User: The target is an XRE-family HTH domain DNA-binding transcriptional regulator from Bacillales: MRHWLIIARTEGEVSFTQEEIATKVNVKRQYYGMIEKGTRTPSVSLAKRIANILNFNWVIFFDSKGNNMLLSEADLHRKSEYKSDIS

The starting nanobody, numbered sequentially, is: QVQLQESGGGVVGPGGSLRLACAFSGRTDSILGNAWFRQTPGEERDFVAAIGAKSGKPSYGDFVEGRFTITRDNAKNTVNLQMNFLKPEDTADYYCAALVKLPDGNLVAYWGQGTQVTVSS

The predicted pose of the binder on its target:
Amino acid sequence: MRHWLIIARTEGEVSFTQEEIATKVNVKRQYYGMIEKGTRTPSVSLAKRIANILNFNWVIFFDSKGNNMLLSEADLHRKSEYKSDIS
Amino acid sequence: QVQLQESGGGVVGPGGSLRLACAFSGRTDSILGNAWFRQTPGEERDFVAAIGAKSGKPSYGDFVEGRFTITRDNAKNTVNLQMNFLKPEDTADYYCAALVKLPDGNLVAYWGQGTQVTVSS
């Protein structure tokens, strides 16, 4: 479950339903629901479109810690950054 | 930055109750939502509950089965977890988290240091 994505969809300046996001990025609602559940990983193109609608940086979709659990700020900003991300 | 401090952990018998509290401070206007996670040694953190900062809408992990309630007090900058009907399998370190959107658009989490809950028979 990508809880961070659910929160980003519902708690931003504009709140969206799953159906609304799915329509805006031209996928079926069920497929978008699988992305939120974590059972599907979006393509880079789809990740960027979702992130643009929800106004966040798309790279979190592909951070291994971000997909299962939110990363700590220490993990994101410490000198081990080469361990966490190649995107 | 956001700082978080958990409290309210302790030892309780099966069927007992505990109320966890998390005080958060710093750039609290950038918080999108708050969550509780739990962790046992050697395992990854499990999702317990989350609450939206704007909507106040809660969500729960499946194992909660209606036993826990998350609430957020915007005036006090706290998030709470009321835990009822505790089972030995609820024994864990409980971590408070805040999901923050930074000005550059990055989504990051800030974590507290954890509070231990022990349910002993």

Advisor: All structures and binding effects discussed here are predicted by computation, not measured.

User: The first candidate is K54T/L107Y/Y110F. Binder K54 in CDR2 hydrogen-bonds to target E11, G12 and E13. In CDR3, L107 packs against target W4, F56 and I60, and Y110 bonds to target E73. Keep, cut, or indifferent?

Advisor: Cut; predicted binding worsens. Y107 adds target A8, but T54 retains only a backbone bond to E11, and F110, lacking the hydroxyl, loses E73. The lost polar contacts may outweigh the extra packing.

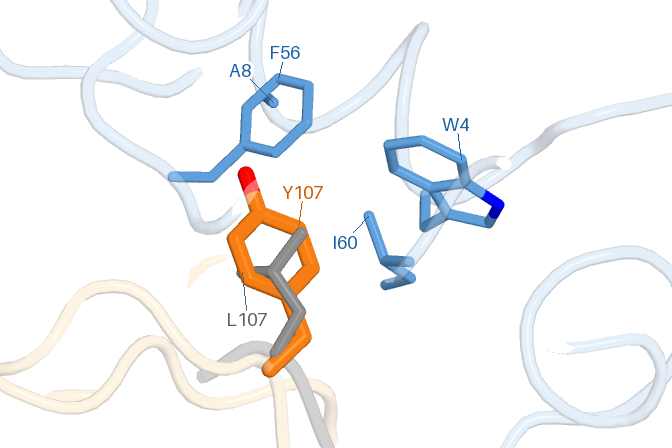
L107Y beside target W4, A8, F56 and I60, with the old side chain gray, the new one orange and the target blue. Dashes in these pictures mark polar contacts in a single prediction; the description keeps to bonds found in a majority of the models.

User: Binder N106 hydrogen-bonds to target N57, next to L107's hydrophobic contacts. Would N106Q/L107P make binding worse or better?

Advisor: Worse, by prediction, and no reliable pose emerges. Proline may distort CDR3, but the mutations aren't tested separately.

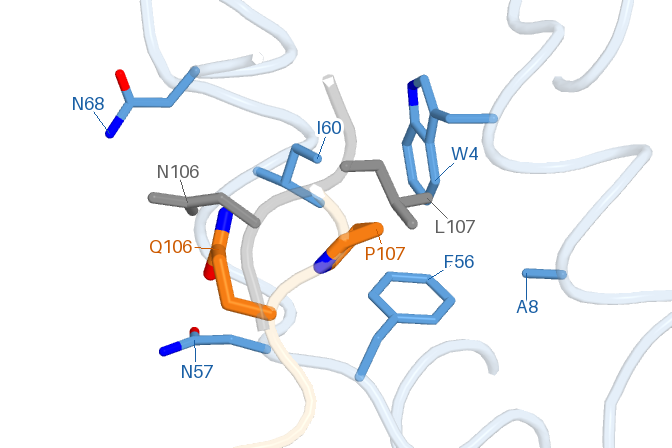
L107P and N106Q near target W4, F56, N57 and I60.

User: Binder S55 hydrogen-bonds to target E11, and G105 pairs backbones with target N57. Does S55H/G105L improve recognition?

Advisor: Yes, predicted recognition improves, making this the working design. In a shifted pose, H55 packs on target E11 and bonds to T10's backbone. L105 keeps the pairing and covers target N55 and F56, surface that glycine has no side chain to reach. Either mutation could be responsible.

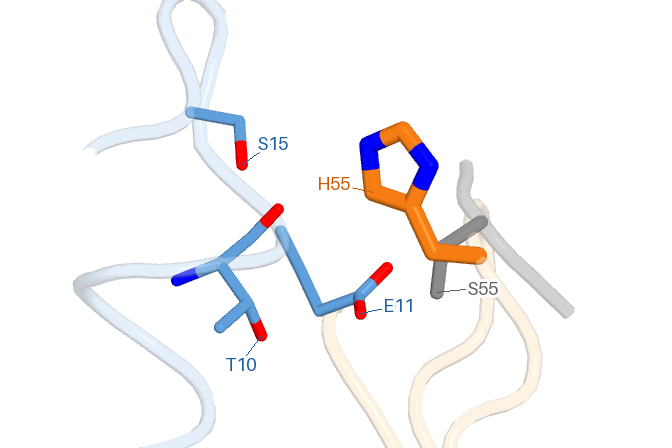
S55H beside target T10, E11 and S15.

User: After H55Y/L107A, which alters that histidine and the leucine against target W4, F56 and I60, does binding go down?

Advisor: Yes, it is predicted to drop sharply. Y55 packs on target E11 and S15 but loses the T10 bond, while A107 only grazes I60. Alanine probably leaves the hydrophobic patch underfilled, though tyrosine may share the blame.

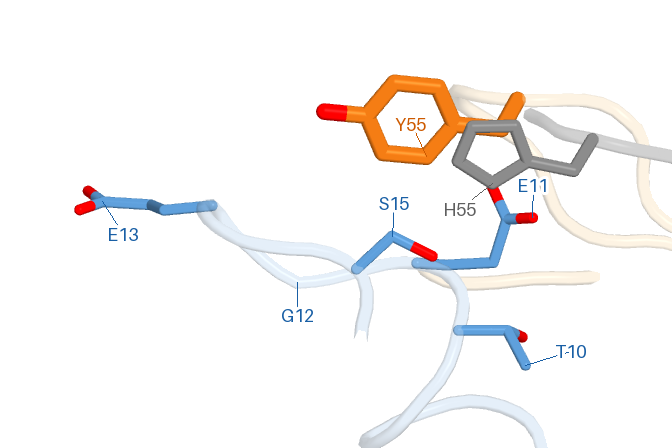
H55Y among target T10, E11, G12, E13 and S15.

User: Binder A109 in CDR3 now only brushes target L71. What's the verdict on A109W?

Advisor: Favorable: stronger predicted binding, so it joins the working design. The pose shifts and W109 packs against target W4. Burying large aromatic surfaces together plausibly outweighs the hydrogen bonds lost to target L54 and N57.

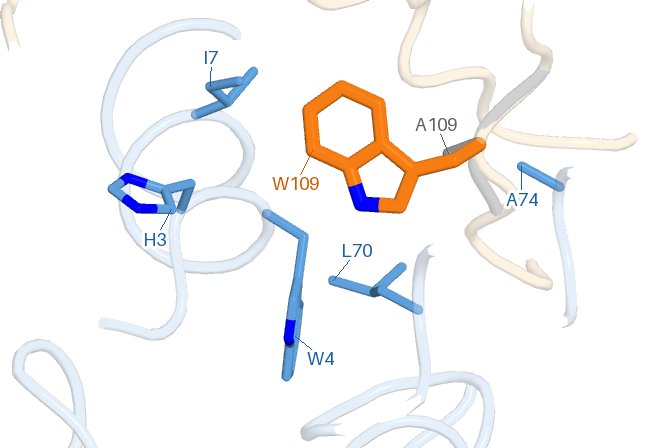
A109W near target H3, W4 and I7, with the old binder overlaid on the new pose.

User: In CDR3, L99 packs on target W4 and I7, K101 forms a salt bridge with target E13 and bonds to N55's backbone, and Y110 now has no stable contact. Keep or cut L99Y/K101T/Y110S?

Advisor: Cut; modelled binding is far weaker. Y99 adds a bond to target H3, but T101 loses its partners and S110 merely skims target L71. Binder L105 also loses its backbone pairing. The missing charge and bulkier residue 99 are both plausible causes.

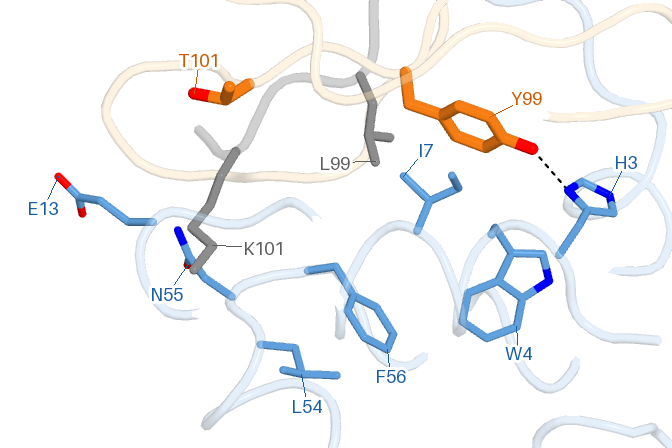
L99Y and K101T near target H3, W4, I7, E13 and N55.

User: Binder L32 in CDR1 rests against target E11. Would L32G be worse or better?

Advisor: Much worse, the prediction says. G32 hardly reaches target I7 or E11, and binder K101's salt bridge disappears as the pose moves. Leucine seems to provide packing that also positions neighboring loops.

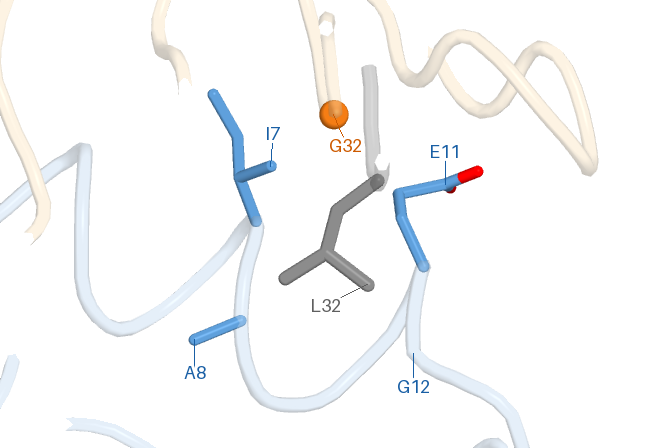
L32G beside target I7, A8, E11 and G12.

User: Binder L99 sits on target W4 and I7, N106 against N57, and L107 on W4 and F56. Does L99T/N106Q/L107I improve recognition?

Advisor: No, predicted recognition worsens greatly. Q106 nearly leaves target N57, yet T99 keeps its partners and I107 adds I60. The contacts don't explain so large a loss; branching near the backbone may fit poorly here.

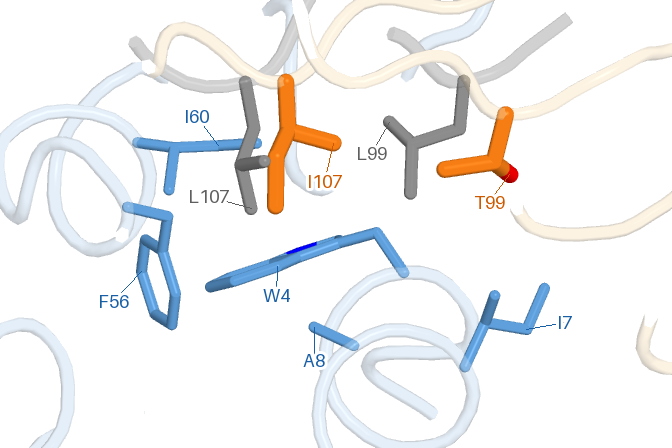
L107I and L99T against target W4, I7, F56 and I60.

User: Binder G52 in CDR2 lies just within reach of target E11. After G52I/L99F, which also replaces the leucine on W4 and I7, does binding go down?

Advisor: Yes, steeply in the prediction, with no trustworthy pose. Both mutations add bulk, so crowding is possible, but this remains a guess.

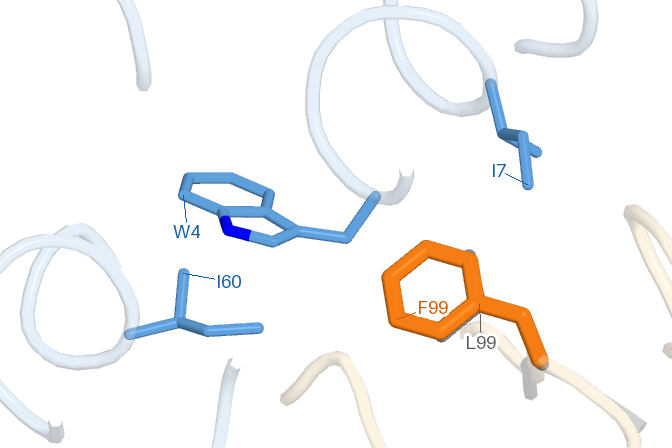
L99F near target W4, I7 and I60.

User: Binder K54 bonds to target E11 and the backbone of G12 and E13, while D104 in CDR3 grazes target N57. What's the verdict on K54D/D104W?

Advisor: Unfavorable: much weaker predicted binding. W104 finds target K83, but D54 keeps only its backbone bond to E11. A short acid cannot donate lysine's hydrogen bonds and is probably repelled by the target's glutamates, though W104 may contribute too.

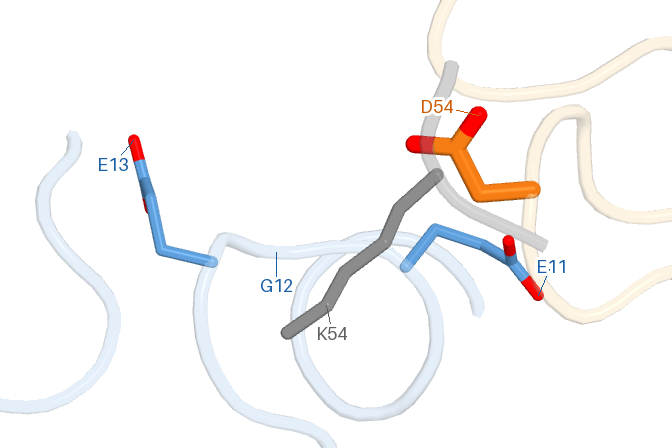
K54D beside target E11, G12 and E13.

User: Binder G33 in CDR1 is marginally in touch with target I7, H55 engages target T10 and E11, and L102 in CDR3 has no lasting contact. Keep or cut G33A/H55T/L102D?

Advisor: Keep; predicted binding improves, and all three enter the working design. A33 packs on target I7, as binder L32 now does. T55 gives up T10 but adds a hydrogen bond to E11, binder K54 gains target S15, and D102 stays free. A methyl filling a gap and a hydroxyl facing glutamate both make sense, though neither is isolated.

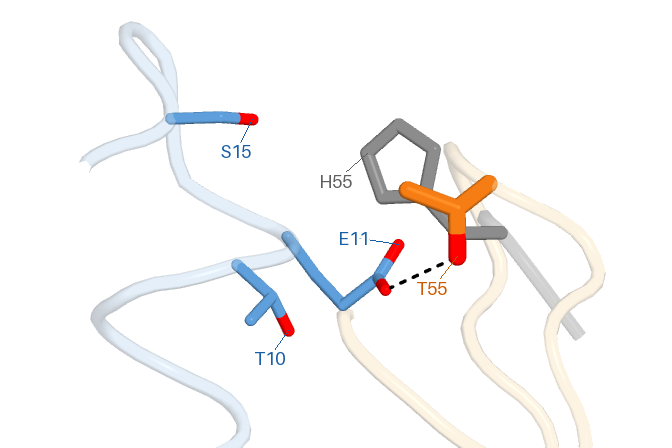
H55T beside target T10, E11 and S15.

User: Binder L99 still contacts target W4 and I7, and N106 again bonds to target N57. Would L99F/N106K be worse or better?

Advisor: Far worse, as modelled. F99 keeps the same partners and K106 trades N57 for target F56. Binder W109 loses target W4 and L107 loses I60, suggesting that the larger ring may displace its neighbors, although lysine could also matter.

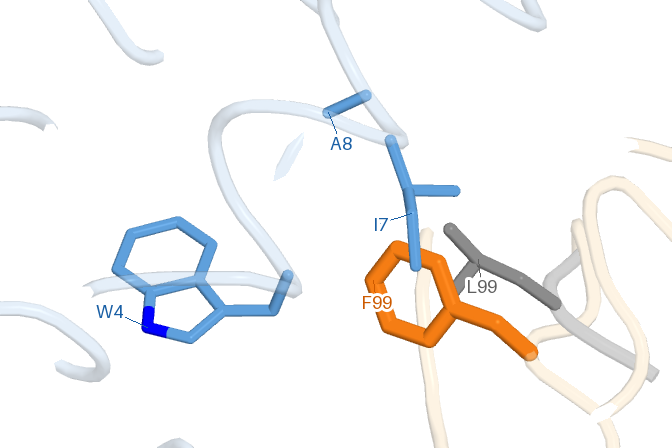
L99F against target W4, I7 and A8.

User: Binder L105 covers target N55 and F56, while V108 in CDR3 makes no consistent contact. Does L105R/V108E improve recognition?

Advisor: No; predicted recognition is about the same, and the working design stays. R105 preserves the packing and backbone pairing and adds a bond to target N55, while binder K101 loses one to target L54. E108 has no steady partner. Arginine's long stem apparently substitutes for leucine.

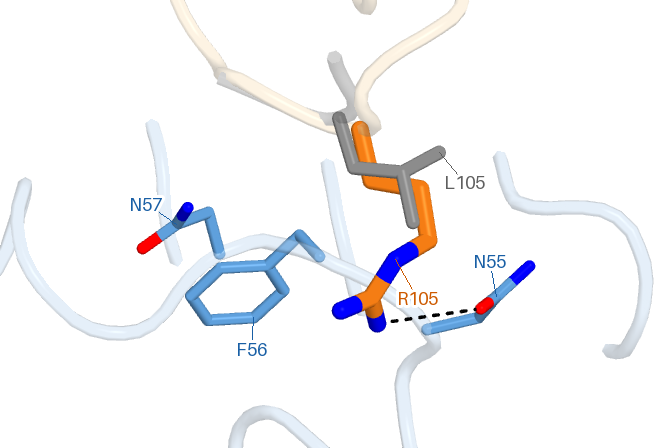
L105R beside target N55, F56 and N57.

User: Binder K54 now engages target E11, G12, E13 and S15. After K54E, does binding go down?

Advisor: Yes, it is expected to. E54 scarcely contacts target E11, and binder L32 and T55 lose contacts there too. Reversing the charge likely pushes CDR2 away from this acidic stretch.

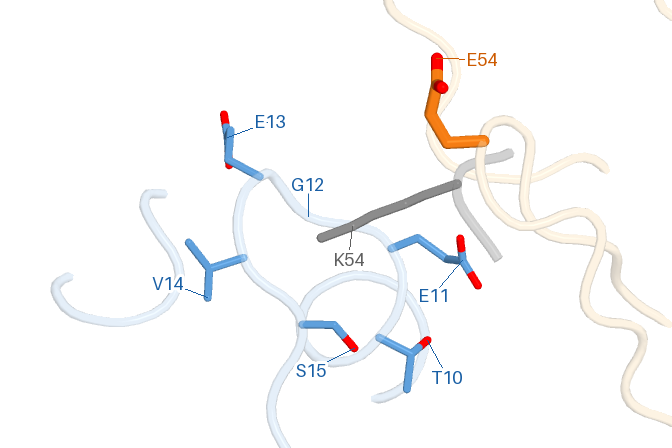
K54E beside target residues T10 through S15.

User: What's the verdict on L99K, replacing only the leucine on target W4 and I7?

Advisor: Unfavorable: far weaker computed binding. K99 retains target W4 but loses I7, and binder W109 comes off both. A charged tip probably disrupts this hydrophobic cluster.

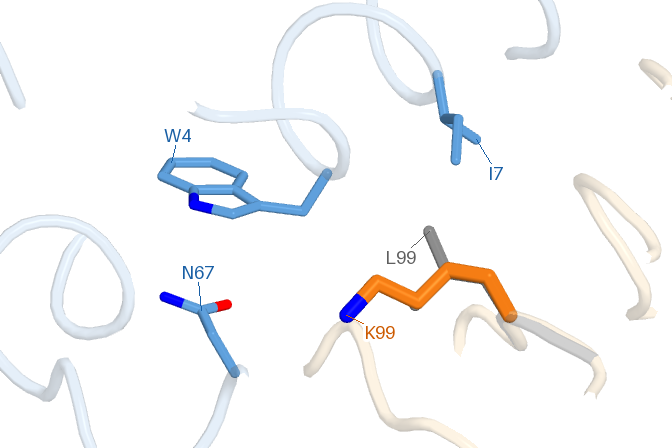
L99K near target W4, I7 and N67, with the old binder overlaid on the new pose.

User: Binder L32 packs against target I7 and E11. Keep or cut L32F?

Advisor: Cut; predicted binding falls a long way. F32 touches target I7, A8 and G12 but leaves E11, and binder K101 loses its salt bridge. Since glycine also fares badly, the site appears to need roughly leucine's size.

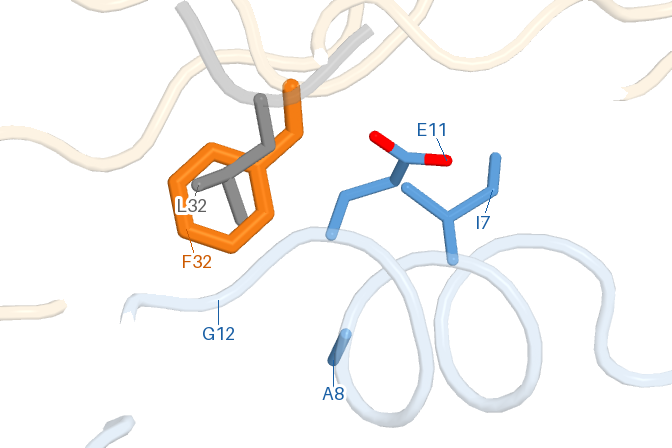
L32F beside target I7, A8, E11 and G12.

User: Binder G56 in CDR2 has no stable partner, L105 covers target N55 and F56, and W109 packs on target W4 and I7. Would G56L/L105G/W109L be worse or better?

Advisor: Considerably worse, by prediction. L56 gains nothing, G105 keeps only the backbone pairing, and L109 moves to target M69 and L70. Stripping packing from both CDR3 positions is the likely cost.

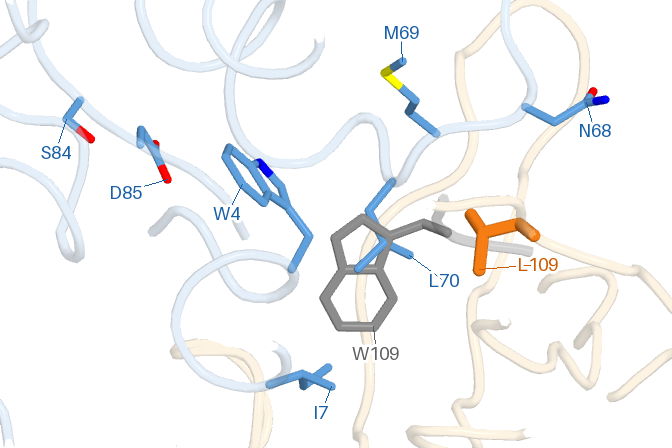
W109L with target W4, I7, M69 and L70.

User: Does K54L, replacing the lysine that bonds along target E11 to S15, improve recognition?

Advisor: No, modelled recognition worsens. L54 in the binder retains just the backbone bond to target E11. An uncharged side chain loses out too, so lysine's long reach and hydrogen-bonding amine probably matter beyond avoiding repulsion.

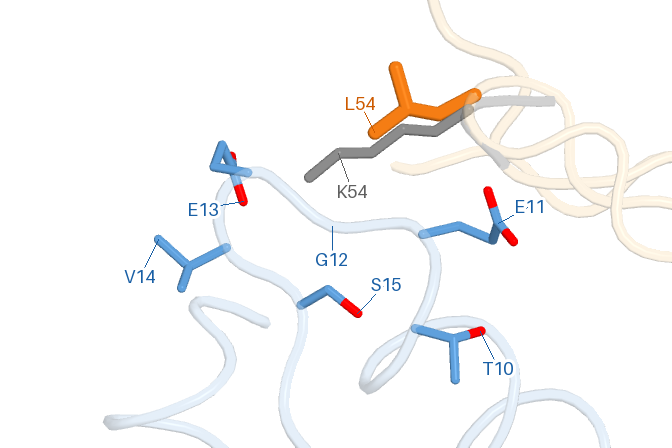
K54L beside target residues T10 through S15.

User: Which design comes out best overall?

Advisor: The working design with G33A/S55T/L102D/G105L/A109W, predicted to bind far better than the start, with a confidently modelled interface: QVQLQESGGGVVGPGGSLRLACAFSGRTDSILANAWFRQTPGEERDFVAAIGAKTGKPSYGDFVEGRFTITRDNAKNTVNLQMNFLKPEDTADYYCAALVKDPDLNLVWYWGQGTQVTVSS

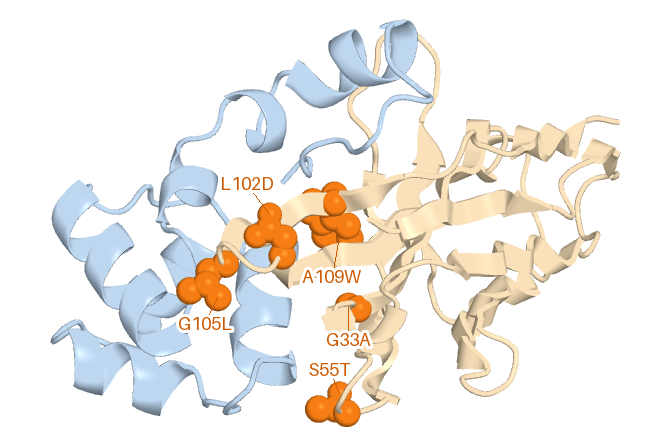
The final complex, with the target pale blue, the binder pale orange and side chains differing from the start as orange spheres.

User: What does this target want from a binder?

Advisor: The predictions favor closely fitted hydrophobic packing over target W4, I7, F56 and I60. Binder L32, L99, L107 and W109 provide it, with A33 against I7. Tryptophan at 109 helps on its own, but bulk is no general remedy: every candidate replacing L32, L99 or L107 fares worse, although L107 is never changed alone.

Around that core, they favor hydrogen-bond donors facing the target's acidic E11 to S15 stretch: binder K54 for the backbone and S15, T55 for E11, and K101 for the E13 salt bridge. Binder position 105 appears to suit a long side chain, leucine or arginine, over target N55 and F56, with its backbone and binder N106 bonding to target N57.

They argue against acids or leucine at binder 54, lysine at 99, glycine or phenylalanine at 32, and, less certainly, proline or alanine at 107.